Student: The target is a PemK/MazF family toxin from a candidate division KSB1 bacterium: MRRGEIVLAVLPFTDLSEQKHRPALIVSSDSRIGDDVLVAFVTSYHGQVVFSTEVLLLDSDADFSQTRLKRSSVIKADKLFTIHKDLILGKIGTLSQHLMQQVDQCLRLALEL

The starting binder is a nanobody: QVQLQESGGGLVQAGGSLRLSCAASGRTLSEYTVAWFRQTPGKEREFVAAIVRLRNEPLYADSVKGRLTISRGNAKNTVSLQMNVLKPDDTAVYYCAALRYTRRNSEEYWGQGTQVTVSS

Folding the sequences together gives this model.
Amino acid sequence: MRRGEIVLAVLPFTDLSEQKHRPALIVSSDSRIGDDVLVAFVTSYHGQVVFSTEVLLLDSDADFSQTRLKRSSVIKADKLFTIHKDLILGKIGTLSQHLMQQVDQCLRLALEL
Amino acid sequence: QVQLQESGGGLVQAGGSLRLSCAASGRTLSEYTVAWFRQTPGKEREFVAAIVRLRNEPLYADSVKGRLTISRGNAKNTVSLQMNVLKPDDTAVYYCAALRYTRRNSEEYWGQGTQVTVSS
Repeated sequence: MRRGEIVLAVLPFTDLSEQKHRPALIVSSDSRIGDDVLVAFVTSYHGQVVFSTEVLLLDSDADFSQTRLKRSSVIKADKLFTIHKDLILGKIGTLSQHLMQQVDQCLRLALEL
Repeated sequence: QVQLQESGGGLVQAGGSLRLSCAASGRTLSEYTVAWFRQTPGKEREFVAAIVRLRNEPLYADSVKGRLTISRGNAKNTVSLQMNVLKPDDTAVYYCAALRYTRRNSEEYWGQGTQVTVSS
């Protein structure tokens, strides 16, 4: 599991009863010790407002295919979770270095760094 | 190190039931998250159900909740998927996977798949 990989993972909601499986982007350092990772939410894009802390990923973009996402998506750098690696259900794809640099900028903005 | 074999697929009428089994040789399946996926021709493989490593708490895709039950078979080193009230939309090749990710290793073992066909 490396930074910039897109995984299918079990992510807890703050609801009362359910976990859901969804795509997530690994954003934790590759030098991290232990059996957990920090991930950012990946959601479908439906034409909604995309905030400055988010990266829009269009299925028409040249580097979309390596993500193996099903449709245009939004990476939410302000929606972060620490999850145990046992909750990873598979590796899906990879973000390009170019897109990871955009995610890095969004992470700095979200955390005021 | 882990070989997986699915069984229990076949042809069934809508509303019927099937029990799929994933048998492992080599390592104990309790050491892995075990997940079922399915795939129809021309579509991406989709998640169906999982039972998380060292826990028996199951997870299900929304499309199958209330109809499918995943469980571990302690004595036979198996994971089963009980499938009830089957619909034509459940027609697919079903794959089991044994998954474990640690700091040093990524382990993913896949079976060859078993066909499930649900006739209307």

Where do they meet?

Tutor: Every structure and binding effect here is computed rather than measured. Numbering runs sequentially along each chain, with no antibody scheme. The binder's Phe47, Leu59 and Leu99 cover a hydrophobic patch formed by target Leu8, Val10 and Leu89. Around it, binder Arg53, Asp62 and Lys65 form salt bridges with target Asp86, Lys20 and Glu18, respectively.

Student: Round one makes two binder replacements: Val52Asp in CDR2 and Leu99Asn in CDR3. Val52 grazes target Asp86 and Leu87, and Leu99 rests on target Leu89. True or false: they weaken binding.

Tutor: True, predicted binding is far weaker, with no reliable pose. Polar side chains probably suit the hydrophobic patch poorly. The starting design remains the parent, meaning the best so far, on which each round builds.

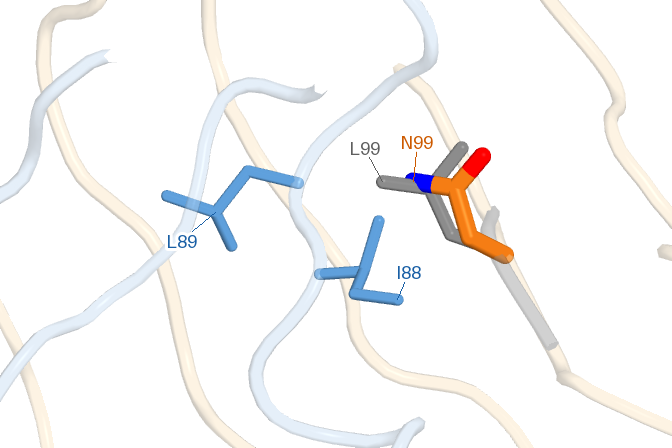
Leu99Asn laid onto the parent's pose near target Ile88 and Leu89, with the old side chain gray, the new orange and target residues blue. These views use one predicted model apiece and draw its polar contacts as dashes; a bond that most other predictions lack is treated as absent in the text.

Student: In CDR2, Ala50 brushes target Leu89 and Arg55 brushes target Leu87. What do Ala50Ile and Arg55Ile do to affinity?

Tutor: They lower predicted affinity sharply, and the binder's placement becomes uncertain. Isoleucine may be too bulky for position 50, though this pair cannot separate the causes.

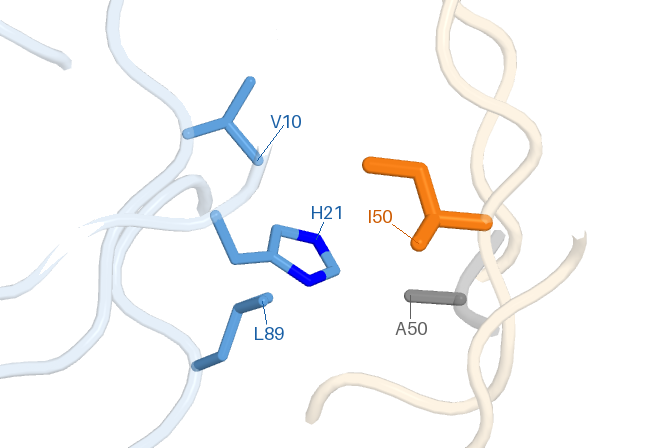
Ala50Ile beside target Val10, His21 and Leu89.

Student: Next, Arg55Ile comes with Ser106Asp, replacing a CDR3 serine that hydrogen-bonds to target Lys91. Is this a better binder than the parent?

Tutor: Yes, it is predicted to be better, and both replacements carry forward. Ile55 lies against target Val10 and Leu87. Asp106 forms a salt bridge with target Lys91 and a hydrogen bond to the backbone of target Met1. These gains apparently outweigh repulsion from nearby target Glu5. In hindsight, Ala50Ile is the likelier culprit in round two.

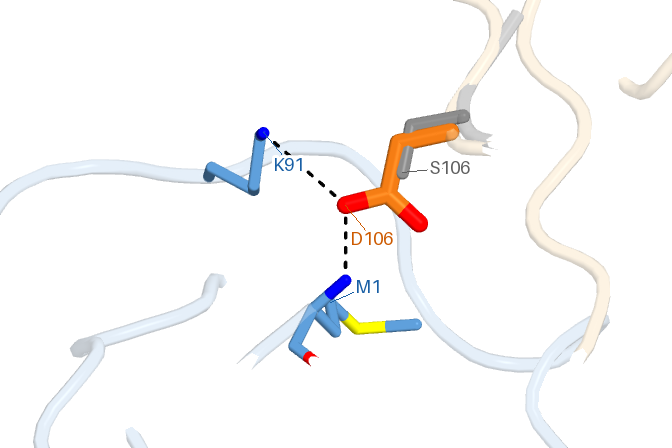
Ser106Asp beside target Met1 and Lys91.

Student: CDR1's Thr33 now only skims target Asp86 and Leu89, and CDR2's Asn56 makes no lasting contact. How would Thr33Asn and Asn56Gly change the interaction?

Tutor: Hardly at all, by prediction, so the parent stays. Asn33 hydrogen-bonds to the target backbone at Asp86 and Ile88, but binder Arg53 loses its packing against target Asp86, perhaps cancelling the gain.

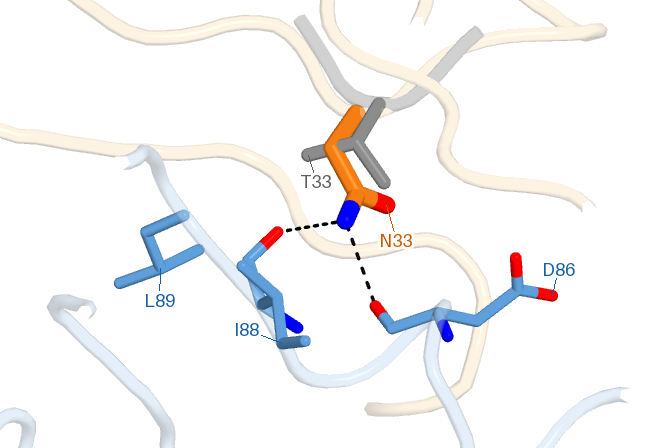
Thr33Asn beside target Asp86, Ile88 and Leu89.

Student: Neither Glu57 nor Pro58 in CDR2 consistently touches the target. Is the Glu57Met, Pro58Lys variant a stronger binder?

Tutor: Yes, it is modelled as stronger and becomes the parent. Met57 only grazes target Val10 and Gln19, and Lys58 finds no regular partner, so their contacts explain little. The loop may settle differently: binder Leu59, Asp62 and Thr102 gain contacts with target Leu89, Lys20 and Lys85, respectively, though binder Leu54 and Ile55 lose some packing.

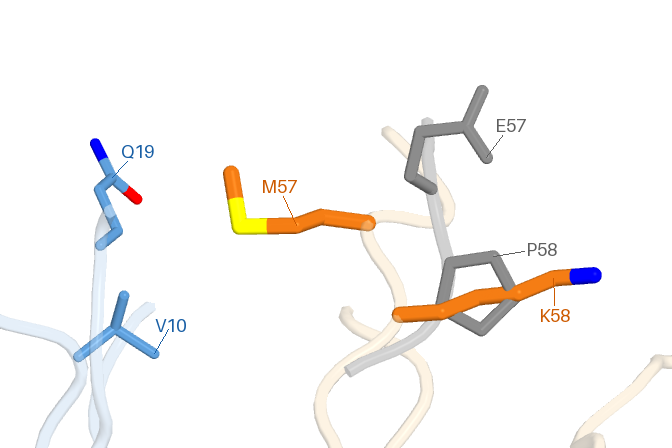
Glu57Met and Pro58Lys with target Val10 and Gln19.

Student: CDR2's Arg53 pairs with target Asp86, and CDR3's Glu108 just reaches target Lys91. Tell me if Arg53Glu with Glu108Pro compromises binding.

Tutor: Yes, predicted binding suffers badly, and no dependable pose emerges. Glu53 would put a negative charge opposite the target's aspartate, while proline may distort CDR3.

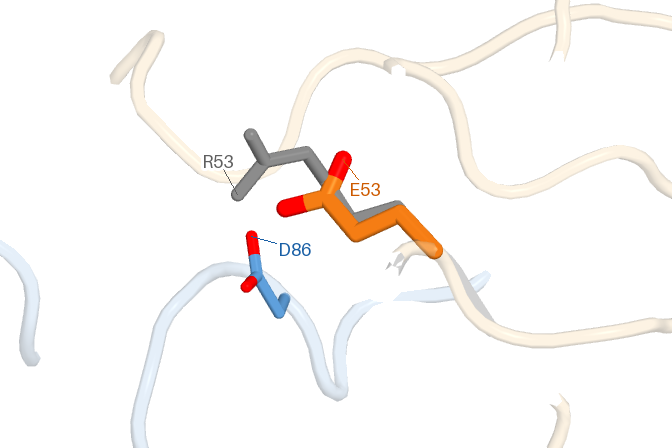
Arg53Glu laid onto the parent's pose near target Asp86.

Student: Thr33Asn returns, replacing that lightly touching threonine, alongside Leu54Arg in CDR2, where leucine now has no stable contact. True or false: this weakens binding.

Tutor: False; predicted binding barely shifts, and neither is kept. Asn33 again bonds to the target backbone, and Arg54 forms a salt bridge with target Asp86. Losing the bridge between binder Asp62 and target Lys20 may offset that.

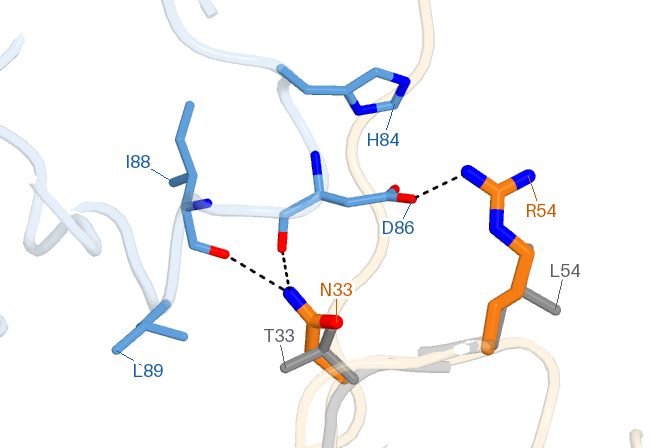
Thr33Asn and Leu54Arg with target His84, Asp86, Ile88 and Leu89.

Student: CDR2's Leu59 covers target Val10 and Leu89, while CDR3's Tyr101 lies against target Met1, Lys85, Ile88 and Lys91. What do Leu59Arg and Tyr101Ile do to affinity?

Tutor: Computed affinity falls steeply, with no convincing placement. Arginine brings charge onto a hydrophobic surface, and isoleucine lacks tyrosine's broad ring; either could be responsible.

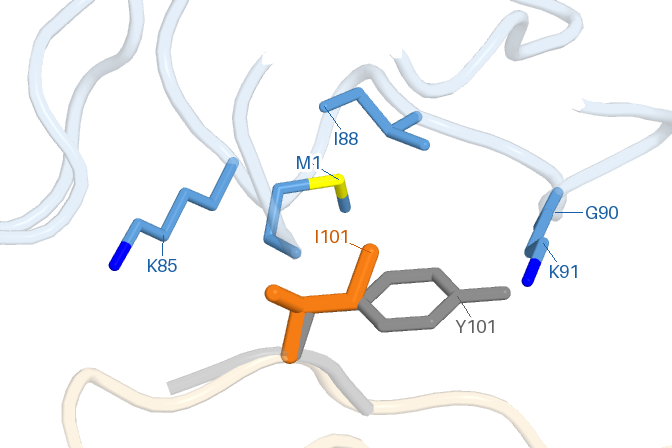
Tyr101Ile among target Met1, Lys85, Ile88 and Lys91.

Student: Now Thr33Asn joins Leu99Phe. Both old residues meet target Leu89, the threonine only lightly. Is this version better than the parent?

Tutor: No, it is predicted to be poorer. Asn33 makes its backbone bonds and Phe99 covers target Leu89 and Gly90, but binder Leu59 and Arg53 lose packing. Since Thr33Asn appears in two neutral pairs, I suspect the larger ring displaces its neighbours.

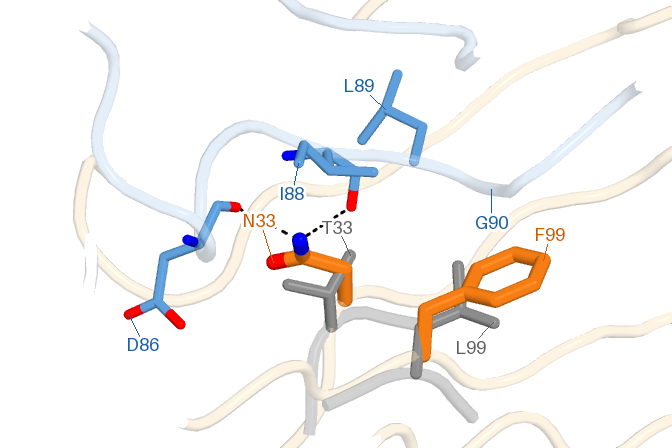
Thr33Asn and Leu99Phe with target Asp86, Ile88, Leu89 and Gly90.

Student: Binder Ala50 sits at the edge of target Leu89, and Leu59 spans target Val10 and Leu89. How would Ala50Pro and Leu59Pro change the interaction?

Tutor: They are expected to weaken it greatly. Pro50 contacts target Leu89 and Pro59 target Val10, so local contacts hardly explain the drop. Prolines lack a backbone amide hydrogen and may disrupt the strands flanking the loop.

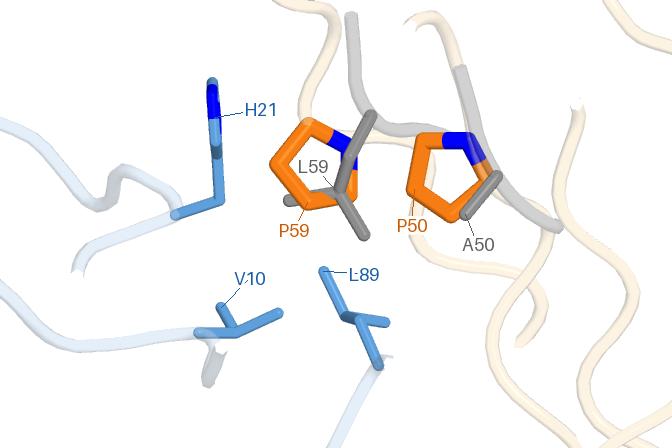
Leu59Pro and Ala50Pro with target Val10, His21 and Leu89.

Student: In CDR3, Leu99 leans on target Leu89, and Arg103 skims target Ile33, Gly34, Asp35 and Lys85. Is the Leu99Asp, Arg103Gly variant stronger?

Tutor: No, it is predicted to be much weaker, without a trustworthy pose. Burying a carboxylate against leucine is probably costly, and glycine may loosen the loop.

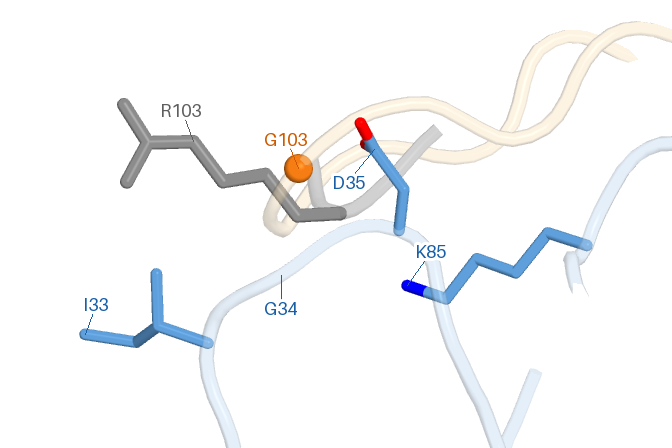
Arg103Gly near target Ile33, Gly34, Asp35 and Lys85.

Student: Binder Thr33 brushes target Asp86 and Leu89, while Asp106 holds target Met1 and Lys91. Tell me if Thr33Ser with Asp106Thr compromises binding.

Tutor: Yes, severely in the predictions, which leave the pose unresolved. Thr106 cannot form a salt bridge, a plausible cause, though the methyl group lost at position 33 may also matter.

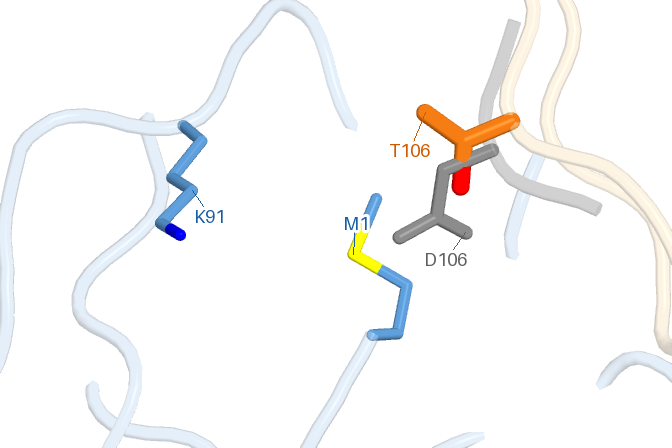
Asp106Thr beside target Met1 and Lys91.

Student: Neither Thr28 in CDR1 nor Leu54 in CDR2 keeps contact with the target. True or false: Thr28Ser with Leu54Arg makes a weaker binder.

Tutor: False, predicted binding is stronger, and this becomes the parent. Ser28 still has no partner, while Arg54 bridges to target Asp86 and binder Met57 settles against target Gln19. Unlike in round seven, binder Asp62 keeps its salt bridge, which may let the added charge pay off, but neither replacement is tested alone.

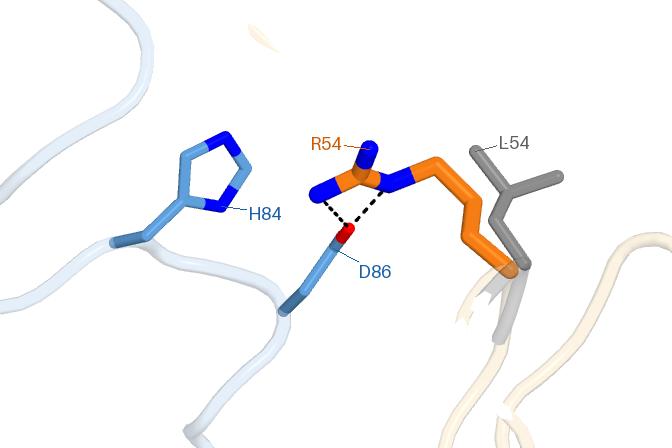
Leu54Arg beside target His84 and Asp86.

Student: Binder Arg54 now pairs with target Asp86, and Val52 lightly meets target Asp86 and Leu89. What do Val52Lys and Arg54His do to affinity?

Tutor: They greatly lower predicted affinity, and no clear pose remains. Histidine, mostly uncharged, probably gives up the salt bridge, and lysine may not fit valine's space.

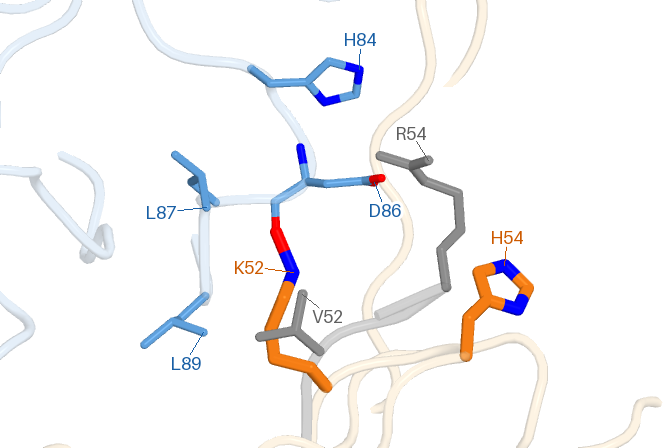
Val52Lys and Arg54His with target His84, Asp86, Leu87 and Leu89.

Student: Thr33Ile and Leu99Phe enlarge two binder residues that touch target Leu89, one faintly and one closely. Is this a better binder than the parent?

Tutor: No, it is modelled as far poorer and cannot be placed reliably. Both variants containing Phe99 lose ground, suggesting that fit matters here as well as hydrophobicity.

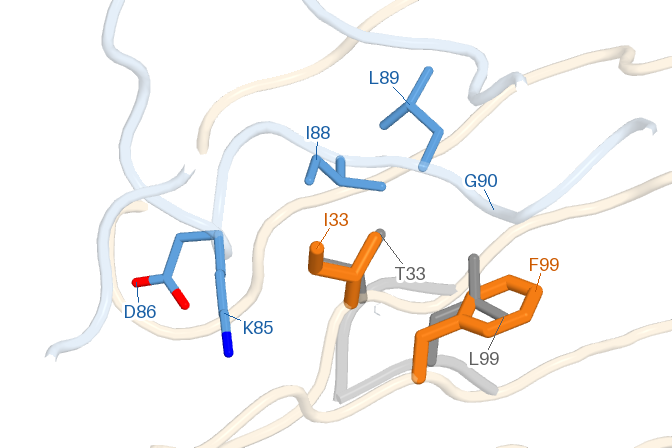
Thr33Ile and Leu99Phe with target Asp86, Ile88, Leu89 and Gly90.

Student: In this parent, Arg103 lies on target Gly34 and bridges to target Asp35, while Asp106 engages target Met1 and Lys91. How would Arg103Ser and Asp106Val change the interaction?

Tutor: They would weaken it considerably, the predictions say. Ser103 still meets target Gly34, and its backbone hydrogen-bonds to target Asp35, but Val106 merely grazes target Met1. Both salt bridges vanish, probably accounting for much of the loss, and binder Thr102 loses its bond to target Lys85.

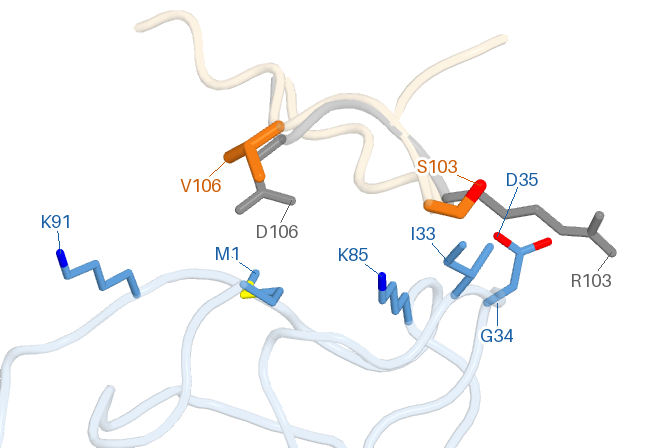
Arg103Ser and Asp106Val with target Met1, Gly34, Asp35 and Lys91.

Student: Binder Leu99 rests on target Leu89, and Glu108 now leans on target Lys91. Is the Leu99Asp, Glu108Asp variant stronger?

Tutor: No, computed binding is far weaker. Asp99 scarcely reaches target Leu89 and Gly90, the shorter Asp108 only brushes target Lys91, and binder Asp106 loses packing. This again suggests that position 99 needs a hydrophobic side chain.

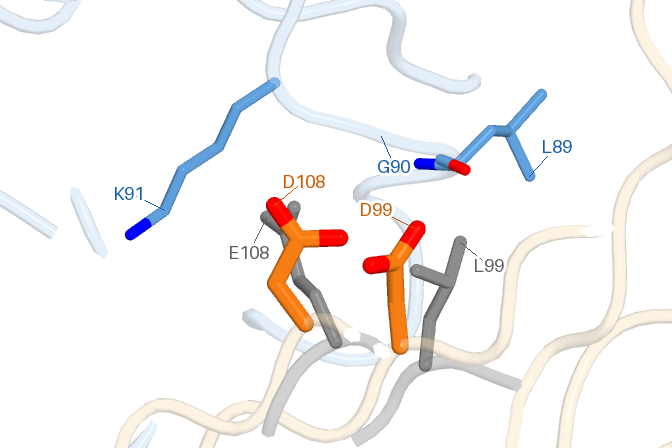
Leu99Asp and Glu108Asp with target Leu89, Gly90 and Lys91.

Student: Binder Arg53 and Asp106 form salt bridges with target Asp86 and Lys91, respectively. Tell me if Arg53Lys with Asp106Asn compromises binding.

Tutor: Yes, the predicted loss is large, with no credible pose. Both replacements look conservative, but asparagine drops the charge and lysine lacks arginine's flat hydrogen-bonding group. Either might matter.

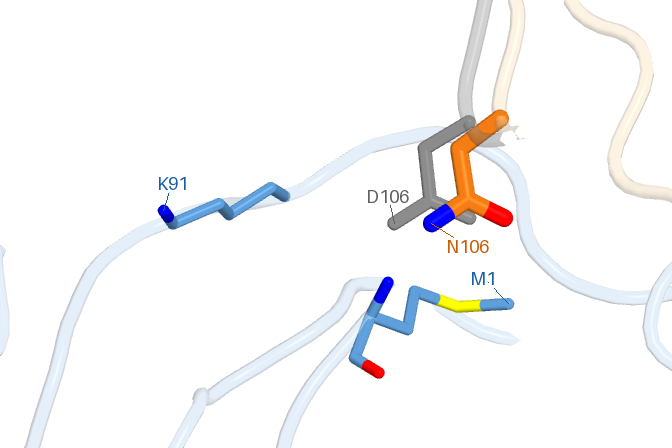
Asp106Asn beside target Met1 and Lys91.

Student: Binder Val52 skims target Asp86 and Leu89, and Arg103 pairs with target Asp35. True or false: Val52Lys with Arg103Glu weakens binding.

Tutor: True, predicted binding is much weaker and the pose uncertain. Glu103 probably repels target Asp35. Every charged replacement at binder position 52 also accompanies a large loss, though always alongside another change.

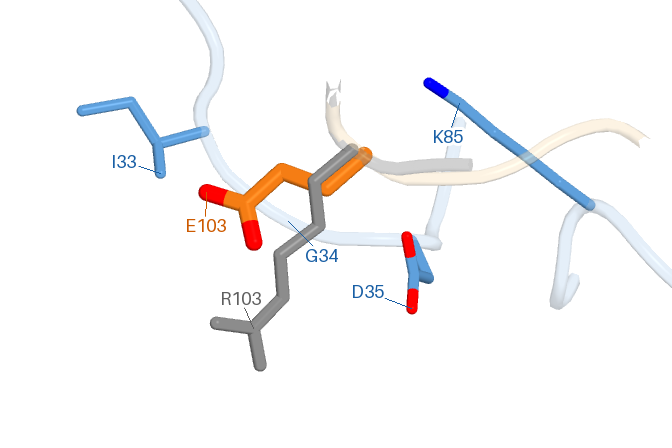
Arg103Glu near target Ile33, Gly34, Asp35 and Lys85.

Student: Which design is best overall?

Tutor: The one carrying Thr28Ser, Leu54Arg, Arg55Ile, Glu57Met, Pro58Lys and Ser106Asp: QVQLQESGGGLVQAGGSLRLSCAASGRSLSEYTVAWFRQTPGKEREFVAAIVRRINMKLYADSVKGRLTISRGNAKNTVSLQMNVLKPDDTAVYYCAALRYTRRNDEEYWGQGTQVTVSS

It is predicted to bind far better than the start, with moderate confidence in the modelled interface.

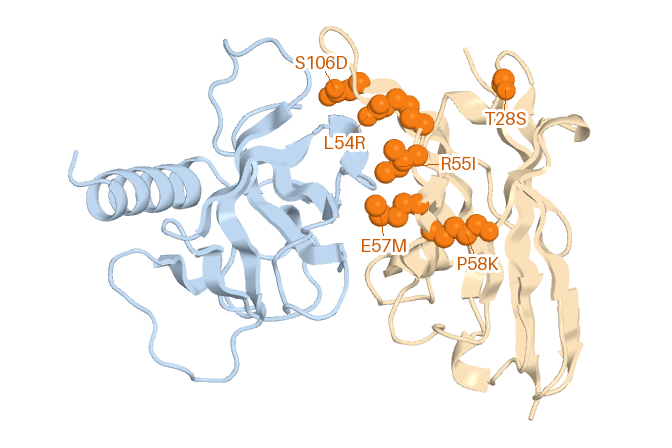
The final complex, with the target pale blue, the binder pale orange and side chains that differ from the start as orange spheres.

Student: What does this target want from a binder?

Tutor: The predictions favor a hydrophobic centre ringed by complementary charges. Binder Phe47, Leu59 and Leu99 cover the patch around target Leu89, and the aromatic Tyr101 lies against target Met1 and Ile88. Around them, the favored design places arginines at 53 and 54 opposite target Asp86, arginine at 103 opposite target Asp35, and aspartate at 106 opposite target Lys91. Framework Glu46, Asp62 and Lys65 pair with target Lys70, Lys20 and Glu18.

Because the replacements come in pairs, individual lessons are inferences. Still, the predictions favor avoiding charge at binder positions 52 and 59, polar or bulkier residues at 99, extra bulk at 50, prolines at 50 and 59, and any loss or reversal of charge at 53, 54, 103 and 106.